# Reading an antibody interface with the Oligophrenin-1 PH domain

The target is the PH domain of chimpanzee Oligophrenin-1, and the binder is an antibody Fv.

Target sequence: QPTIEGYLYTQEKWALGISWVKYYCQYEKETKTLTMTPMEQKPGAKQGPLDLTLKYCVRRKTESIDKRFCFDIETNERPGTITLQALSEANRRLWMEAMDGKEP

Starting design: VH: QVQLVQSGAEVKKPGSSVKVSCKASGYTLDDAAWEWVRQAPGQGLEWMGIIDPGRDKIDYNQRFKGRVTITADESTSTAYMELSSLRSEDTAVYYCARSEKILGKLEELWGQGTLVTVSS VL: DIVMTQTPLSLSVTPGQPASISCRSSQSVELEDGYNFFHWYLQKPGQSPQLLIYEASNRASGVPDRFSGSGSGTDFTLKISRVEAEDVGVYYCMQYYKGPHTFGQGTKLEIK

Computed backbone of the complex, before any changes:
Amino acid sequence: QPTIEGYLYTQEKWALGISWVKYYCQYEKETKTLTMTPMEQKPGAKQGPLDLTLKYCVRRKTESIDKRFCFDIETNERPGTITLQALSEANRRLWMEAMDGKEP
Amino acid sequence: QVQLVQSGAEVKKPGSSVKVSCKASGYTLDDAAWEWVRQAPGQGLEWMGIIDPGRDKIDYNQRFKGRVTITADESTSTAYMELSSLRSEDTAVYYCARSEKILGKLEELWGQGTLVTVSS
Amino acid sequence: DIVMTQTPLSLSVTPGQPASISCRSSQSVELEDGYNFFHWYLQKPGQSPQLLIYEASNRASGVPDRFSGSGSGTDFTLKISRVEAEDVGVYYCMQYYKGPHTFGQGTKLEIK
């Protein structure tokens, strides 16, 4: 049913550094709805799926080895940019194509 | 209704220790960071340290030179700060703050503060 | 330690008028990708501090849209488009780029 689905990591910048958090993501192109379900939760932490409306998507211009396969999105429900990391260059390309992603 | 409730005010003698608790009520939680900040009378804010139990990370302001110990009990949603070898300049209001960040959105709450008075 | 310097240290503002507070850090608190390890806090009289603006420009939950934050690197600005009576208190900037996290000395806002 979704246009594309699969695992993505998101970069979280926090008071004690940068971490990558795994989500199962489903994107529906007709509604521009990205549903993100956190995967590696501790027992007792109940974070359900988060529905986000995509405003735009862009490939990251500068990459290091640790930030390969990254692209950035903006959504209506969250301020600022969310950085997503795909599983491979080919995987990033599929996500970007589905989301009508732009080159920087 | 979510709030952080800290333990009550304390009067301590120099050389002793104080342990302040901070409980998050109305939550079942565990992906949060807890910070401790103090404020001496009439002065600004001073950061003491932070614990992130979910990521097994902790950091302290080294100006306290090991006198501060921060712990958290995730089962009771409670954080603790212990300050040892108390001095008169440790007289302050001690605040806890609890934050969580999900997909770029930060939520942060502060406790009501705990006055610790150190006097002989 | 990274030193955070606020200007001015005191403001007296007529209700309805704008206010602006600057904060300068002694070294950059920005990552190469544009992320700023920088927050603004408000401590109202007799209350605990509260998060006002996070990551330089994002309003915390429940913060009215008359508050805005801007800046990057070493220079940050908090603006209030129309000051109201409930805005009185002390405003603090804070960096968490490096430990120890440090606050500015505070800017006291009063209504005249």

Binder residues are labelled VH or VL and numbered sequentially along each chain; unlabelled residues belong to the target. All structures and binding outcomes here are computed, not measured.

The starting design surrounds the target's Lys13 to Leu16 stretch. VL Leu31, Asp33 and Tyr35 meet the target's Lys13, while VH Ala33 and VH Lys101 lie against Trp14. From CDR-H3, VH Leu103 reaches a patch formed by Thr10, Tyr23, Met36 and Leu50. Each mutant is built on and compared with the reference, the best design so far.

## The light-chain loops and CDR-H3

The predicted effect of VH p.Leu106Gly/VL p.Tyr96Arg on binding is strongly detrimental. In the reference, VH Leu106 grazes Trp14 and VL Tyr96 rests on Ala15. The mutant cannot be placed reliably, so its contacts are unknown, though glycine may loosen CDR-H3.

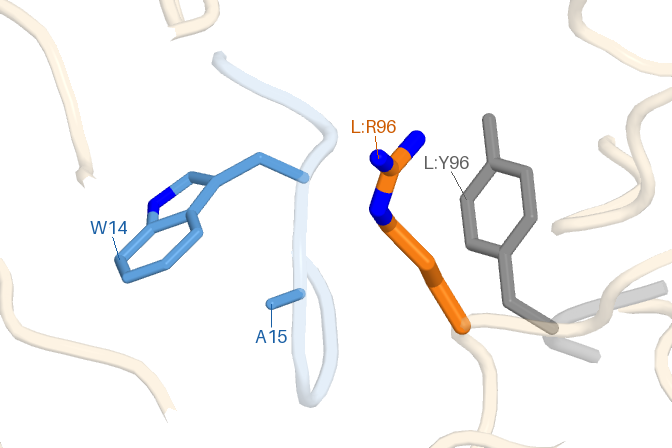
VL p.Tyr96Arg near Trp14 and Ala15, with the old side chain gray, the new one orange and target residues blue. The close-ups each come from a single predicted structure, whose polar contacts are dashed; the text goes by what most predictions agree on, which may be fewer bonds.

In terms of predicted binding, VL p.Leu31Arg/p.Asp33Trp is a large step backward. VL Leu31 originally touches Lys13, and VL Asp33 forms a salt bridge with it. No dependable pose emerges, but removing an acid and adding a positive charge beside a lysine is plausibly unfavorable.

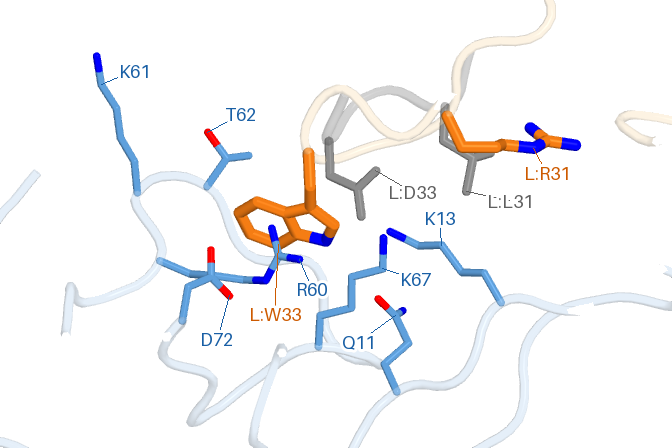
VL p.Leu31Arg/p.Asp33Trp overlaid on the reference pose, near Lys13, Arg60 and Lys67.

Modelled binding by VH p.Asp59Phe/p.Lys101Ser/p.Leu103Trp trails the reference badly. Beforehand, VH Asp59 skims Leu16, VH Lys101 hydrogen-bonds to the Lys13 backbone, and VH Leu103 sits in the Tyr23 patch. Tryptophan may be too bulky there, but the new pose is uncertain and the substitutions cannot be separated.

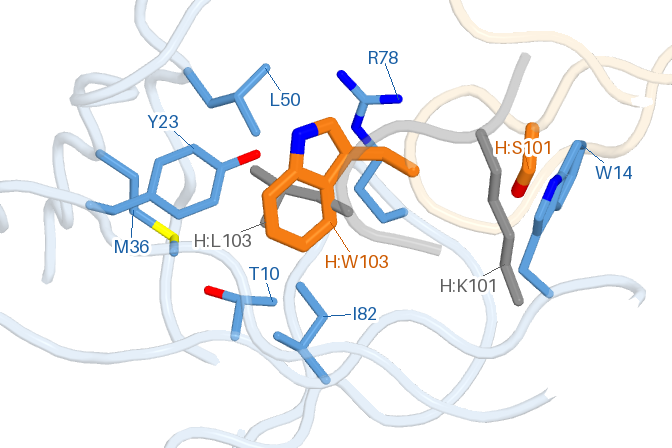
VH p.Lys101Ser/p.Leu103Trp with Trp14, Tyr23, Met36 and Leu50.

The computed affinity of VH p.Ile50Leu/p.Lys101Ile/p.Gly104Asn comes out far behind. The original residues contact Leu16, Lys13 and Trp14, with VH Gly104 just reaching Glu12 and Pro79. The mutant's placement is unresolved; one possibility is that the glycine site has little room for a side chain.

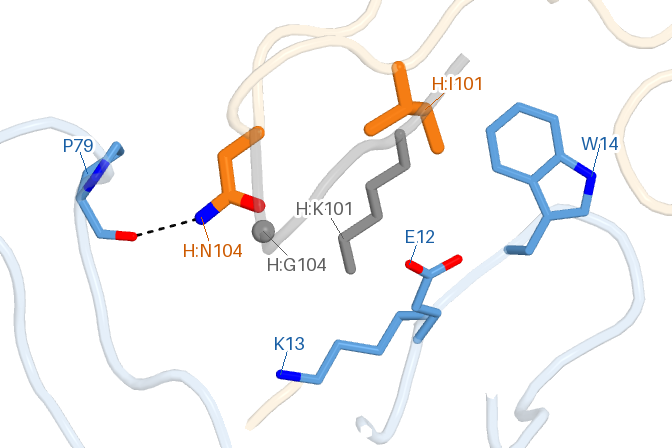
VH p.Lys101Ile/p.Gly104Asn with Glu12, Lys13, Trp14 and Pro79.

The expected effect of VH p.Glu100Val/p.Lys101Tyr/p.Leu103Asp is severely detrimental. VH Glu100 and VH Lys101 both border Trp14, the former only lightly, and VH Leu103 covers a largely nonpolar surface. Burying aspartate there would probably be costly, although no trustworthy pose confirms this.

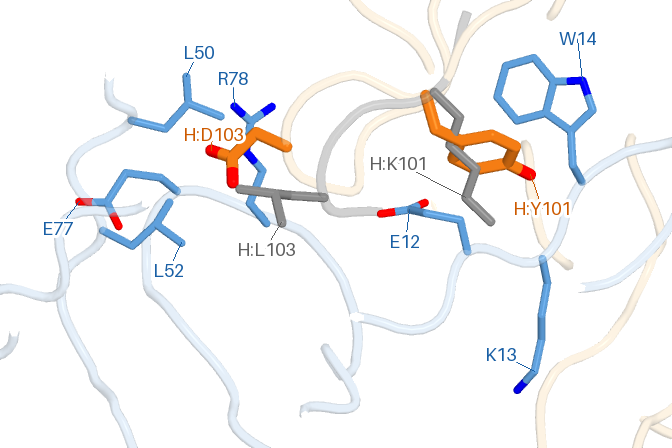
VH p.Lys101Tyr/p.Leu103Asp overlaid on the reference pose, near Glu12, Trp14, Leu50 and Arg78.

For predicted binding, VH p.Lys101Asn/VL p.Asn58Tyr is neither a gain nor a loss. VH Asn101 stays against Trp14 but loses the bond to Lys13, while VL Tyr58 extends the Pro79 contact to Gly80. Glu12 gains a salt bridge with VH Arg55, yet loses its bond to the VH Leu103 backbone and lies near the like-charged VH Asp31. These shifts may offset one another, and neither substitution is kept.

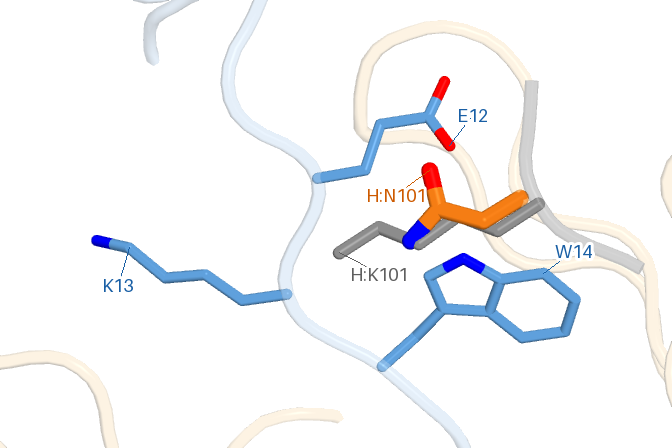
VH p.Lys101Asn beside Glu12, Lys13 and Trp14.

## The heavy-chain loops around Trp14

Modelled binding by VH p.Ala33Val/p.Gly104Tyr trails the reference. Both small residues grow, one against Trp14 and the other at the edge of Glu12 and Pro79. Crowding is a reasonable guess, but the resulting arrangement is unclear.

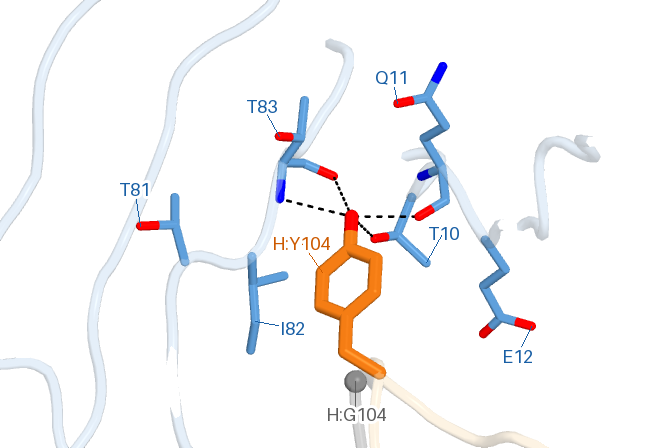
VH p.Gly104Tyr near Thr10, Glu12 and Ile82.

The computed affinity of VH p.Thr28Ser comes out even. Neither side chain holds a lasting contact with the target, which probably explains why losing a methyl group matters so little.

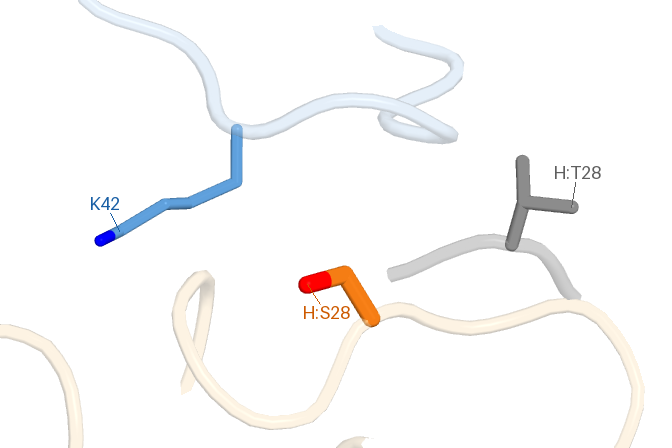
VH p.Thr28Ser and the target's Lys42, with the reference binder overlaid on the mutant pose.

The predicted effect of VH p.Asp52Ser/p.Lys105Ser is detrimental. VH Asp52 brushes Trp14 and Leu16, and VH Lys105 leans on Arg78 despite their shared charge. Lost packing or loop support may outweigh any relief from repulsion, though the mutant's contacts cannot be established.

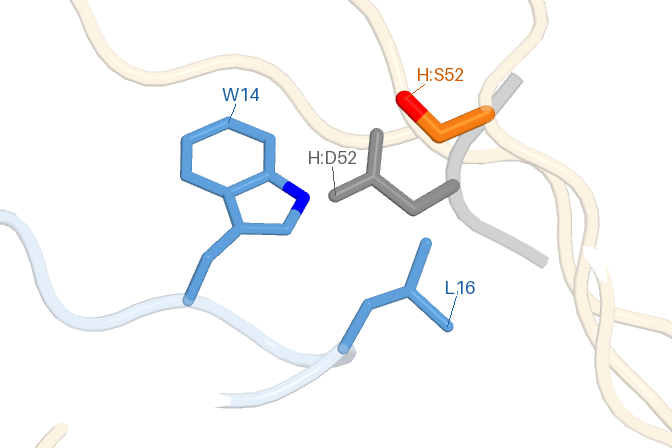
VH p.Asp52Ser beside Trp14 and Leu16.

In modelled binding, VH p.Lys101Pro is a step backward, and it yields no reliable pose. Proline cannot donate the lysine's hydrogen bond to Lys13, but the asparagine mutant also lacks that bond and holds level. Proline may therefore also distort the loop beside Trp14.

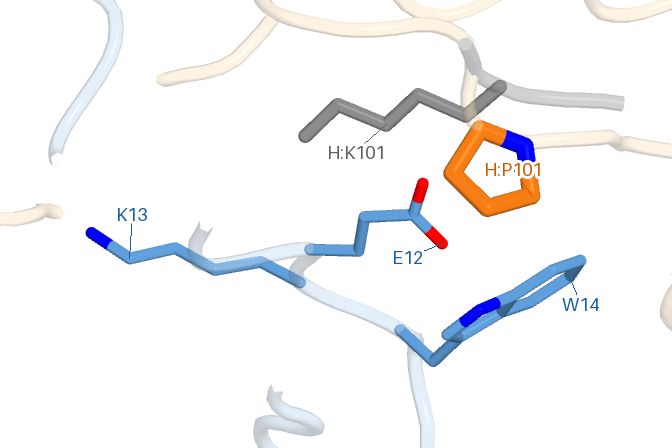
VH p.Lys101Pro with Glu12, Lys13 and Trp14.

## Along Lys13, Trp14 and Ala15

Predicted binding by VL p.Tyr96Arg alone resembles that of the reference. Arginine preserves the contact with Ala15, and VH Leu103 picks up Ile82. This suggests that the first mutant's loss comes from VH p.Leu106Gly, alone or in combination.

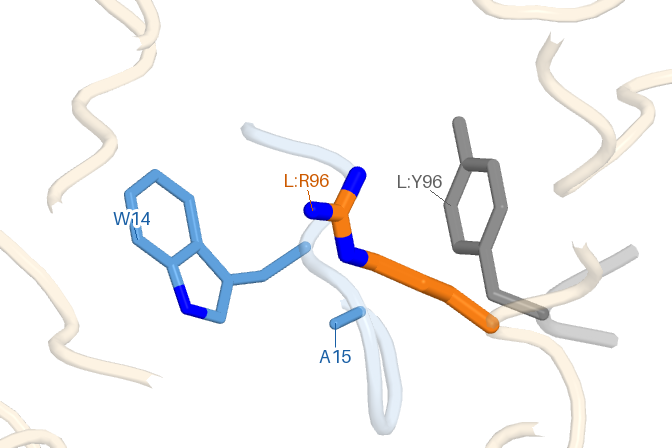
VL p.Tyr96Arg beside Trp14 and Ala15.

The expected affinity of VH p.Ile102Ala/VL p.Asp33Glu comes out behind. One substitution trims a side chain resting on Gln47, and the other lengthens the acid paired with Lys13. Without a settled pose, reduced packing and altered salt-bridge geometry both remain possible causes.

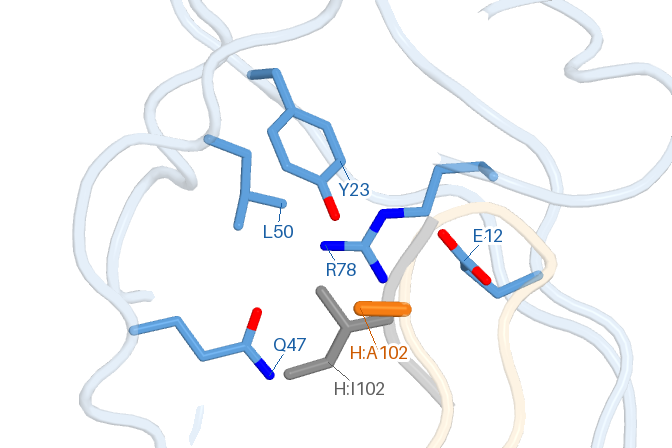
VH p.Ile102Ala near Tyr23, Gln47 and Arg78.

The computed effect of VH p.Ala33Lys is neutral, so the starting design is still the reference. Lysine lies against Trp14 as alanine does, suggesting room for a long, flexible side chain. Elsewhere, VH Lys101 gains contact with Glu12, while VL Glu32 approaches the like-charged Glu63.

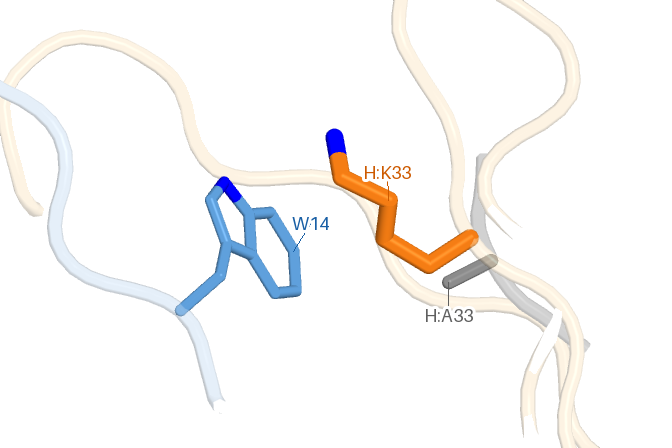
VH p.Ala33Lys beside Trp14.

In terms of predicted binding, VL p.Leu31Asp is a large improvement. Where leucine only touches Lys13, aspartate forms a salt bridge with it. A second acid alongside VL Asp33 appears to suit this positive charge, consistent with the poor result for the mutant carrying arginine here. This design becomes the reference.

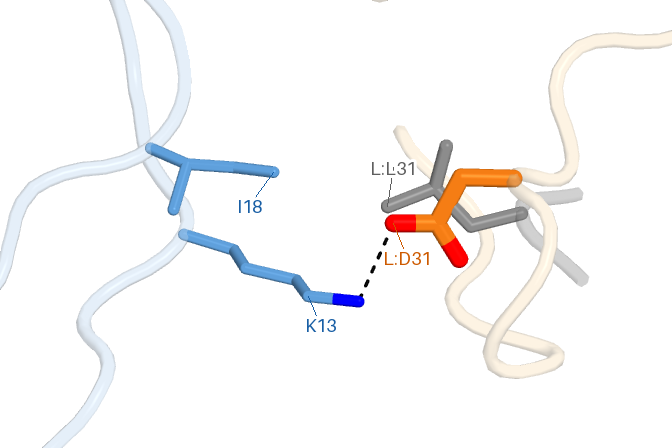
VL p.Leu31Asp with Lys13 and Ile18.

## Arg78 and the Ala15–Leu16 backbone

Modelled binding by VH p.Ser99Thr/p.Ile102Asp surpasses that of the reference. VH Ile102 by now makes a backbone hydrogen bond to Arg78, and aspartate keeps it while adding a salt bridge. VH Thr99, like serine, only skirts Trp14. Nearby, the VH Gly104 backbone gains a bond to Glu12, and VH Leu103 loses Leu50. The charge pair is a plausible contributor, but neither substitution is tested alone. Both are carried forward.

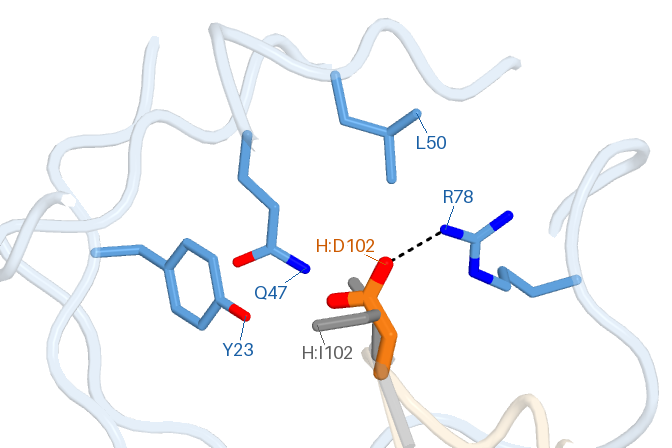
VH p.Ile102Asp with Tyr23, Gln47, Leu50 and Arg78.

The computed affinity of VH p.Ala33Glu/VH p.Asp102Ile/VL p.Tyr35Phe comes out ahead. VH Glu33 retains Trp14, adds contact with Ala15 and hydrogen-bonds to the backbone of Ala15 and Leu16. Restoring VH Ile102 gives up the Arg78 salt bridge but keeps the backbone bond, and VL Phe35 lies against Lys13 as tyrosine does. Among other shifts, VH Leu103 regains Leu50, VH Lys57 bonds to the Leu16 backbone, and VH Arg55 loses a bond to Ser19.

Glutamate's side chain can accept hydrogen bonds from backbone amides, unlike those of alanine, valine or lysine. That may explain the gain, although credit belongs to the substitutions as a set, and all are kept.

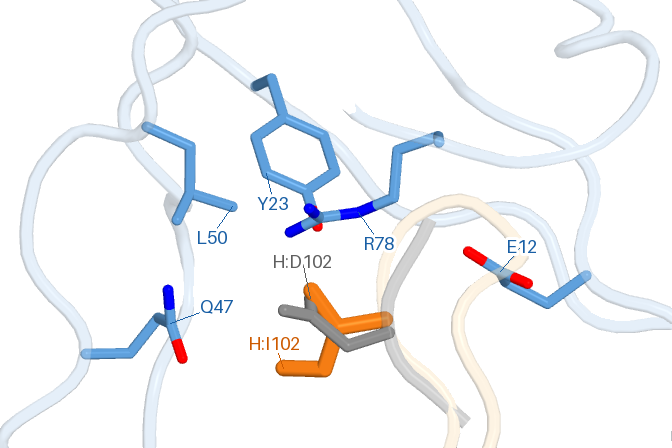
VH p.Asp102Ile with Glu12, Tyr23, Leu50 and Arg78.

## The interface as a whole

This last mutant is the best overall, with a confidently modelled interface and predicted binding far better than the start. Its net substitutions are VH p.Ala33Glu/p.Ser99Thr and VL p.Leu31Asp/p.Tyr35Phe.

Final design: VH: QVQLVQSGAEVKKPGSSVKVSCKASGYTLDDAEWEWVRQAPGQGLEWMGIIDPGRDKIDYNQRFKGRVTITADESTSTAYMELSSLRSEDTAVYYCARTEKILGKLEELWGQGTLVTVSS VL: DIVMTQTPLSLSVTPGQPASISCRSSQSVEDEDGFNFFHWYLQKPGQSPQLLIYEASNRASGVPDRFSGSGSGTDFTLKISRVEAEDVGVYYCMQYYKGPHTFGQGTKLEIK

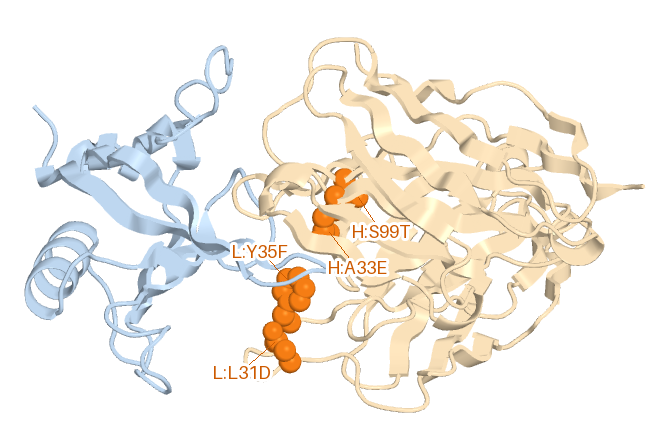
The final complex, with the target pale blue, the binder pale orange and side chains that differ from the start as orange spheres.

The predictions favor an acidic CDR-L1 facing the target's basic residues. The clearest case is VL Asp31, which shares Lys13 with VL Asp33. In the final model, VL Asp33 also pairs with Arg60 and Lys67, VL Glu32 pairs with Lys67, and aromatic rings at VL 35 and 37 lie against Lys13.

On the heavy chain, the favored design offers a hydrogen-bond acceptor at VH 33 to the Ala15–Leu16 backbone, keeps lysine at VH 101 beside Trp14, and seats leucine at VH 103 in the Tyr23 patch. VH 102 can bond to Arg78 through its backbone as either isoleucine or aspartate, while VH 28 and VL 96 tolerate the substitutions tried.

The predictions argue against proline at VH 101. Less certainly, because these substitutions come in groups, they also disfavor positive charge at VL 31, replacing VL Asp33, bulk or charge at VH 103, a larger residue in place of VH Gly104, and glycine at VH 106.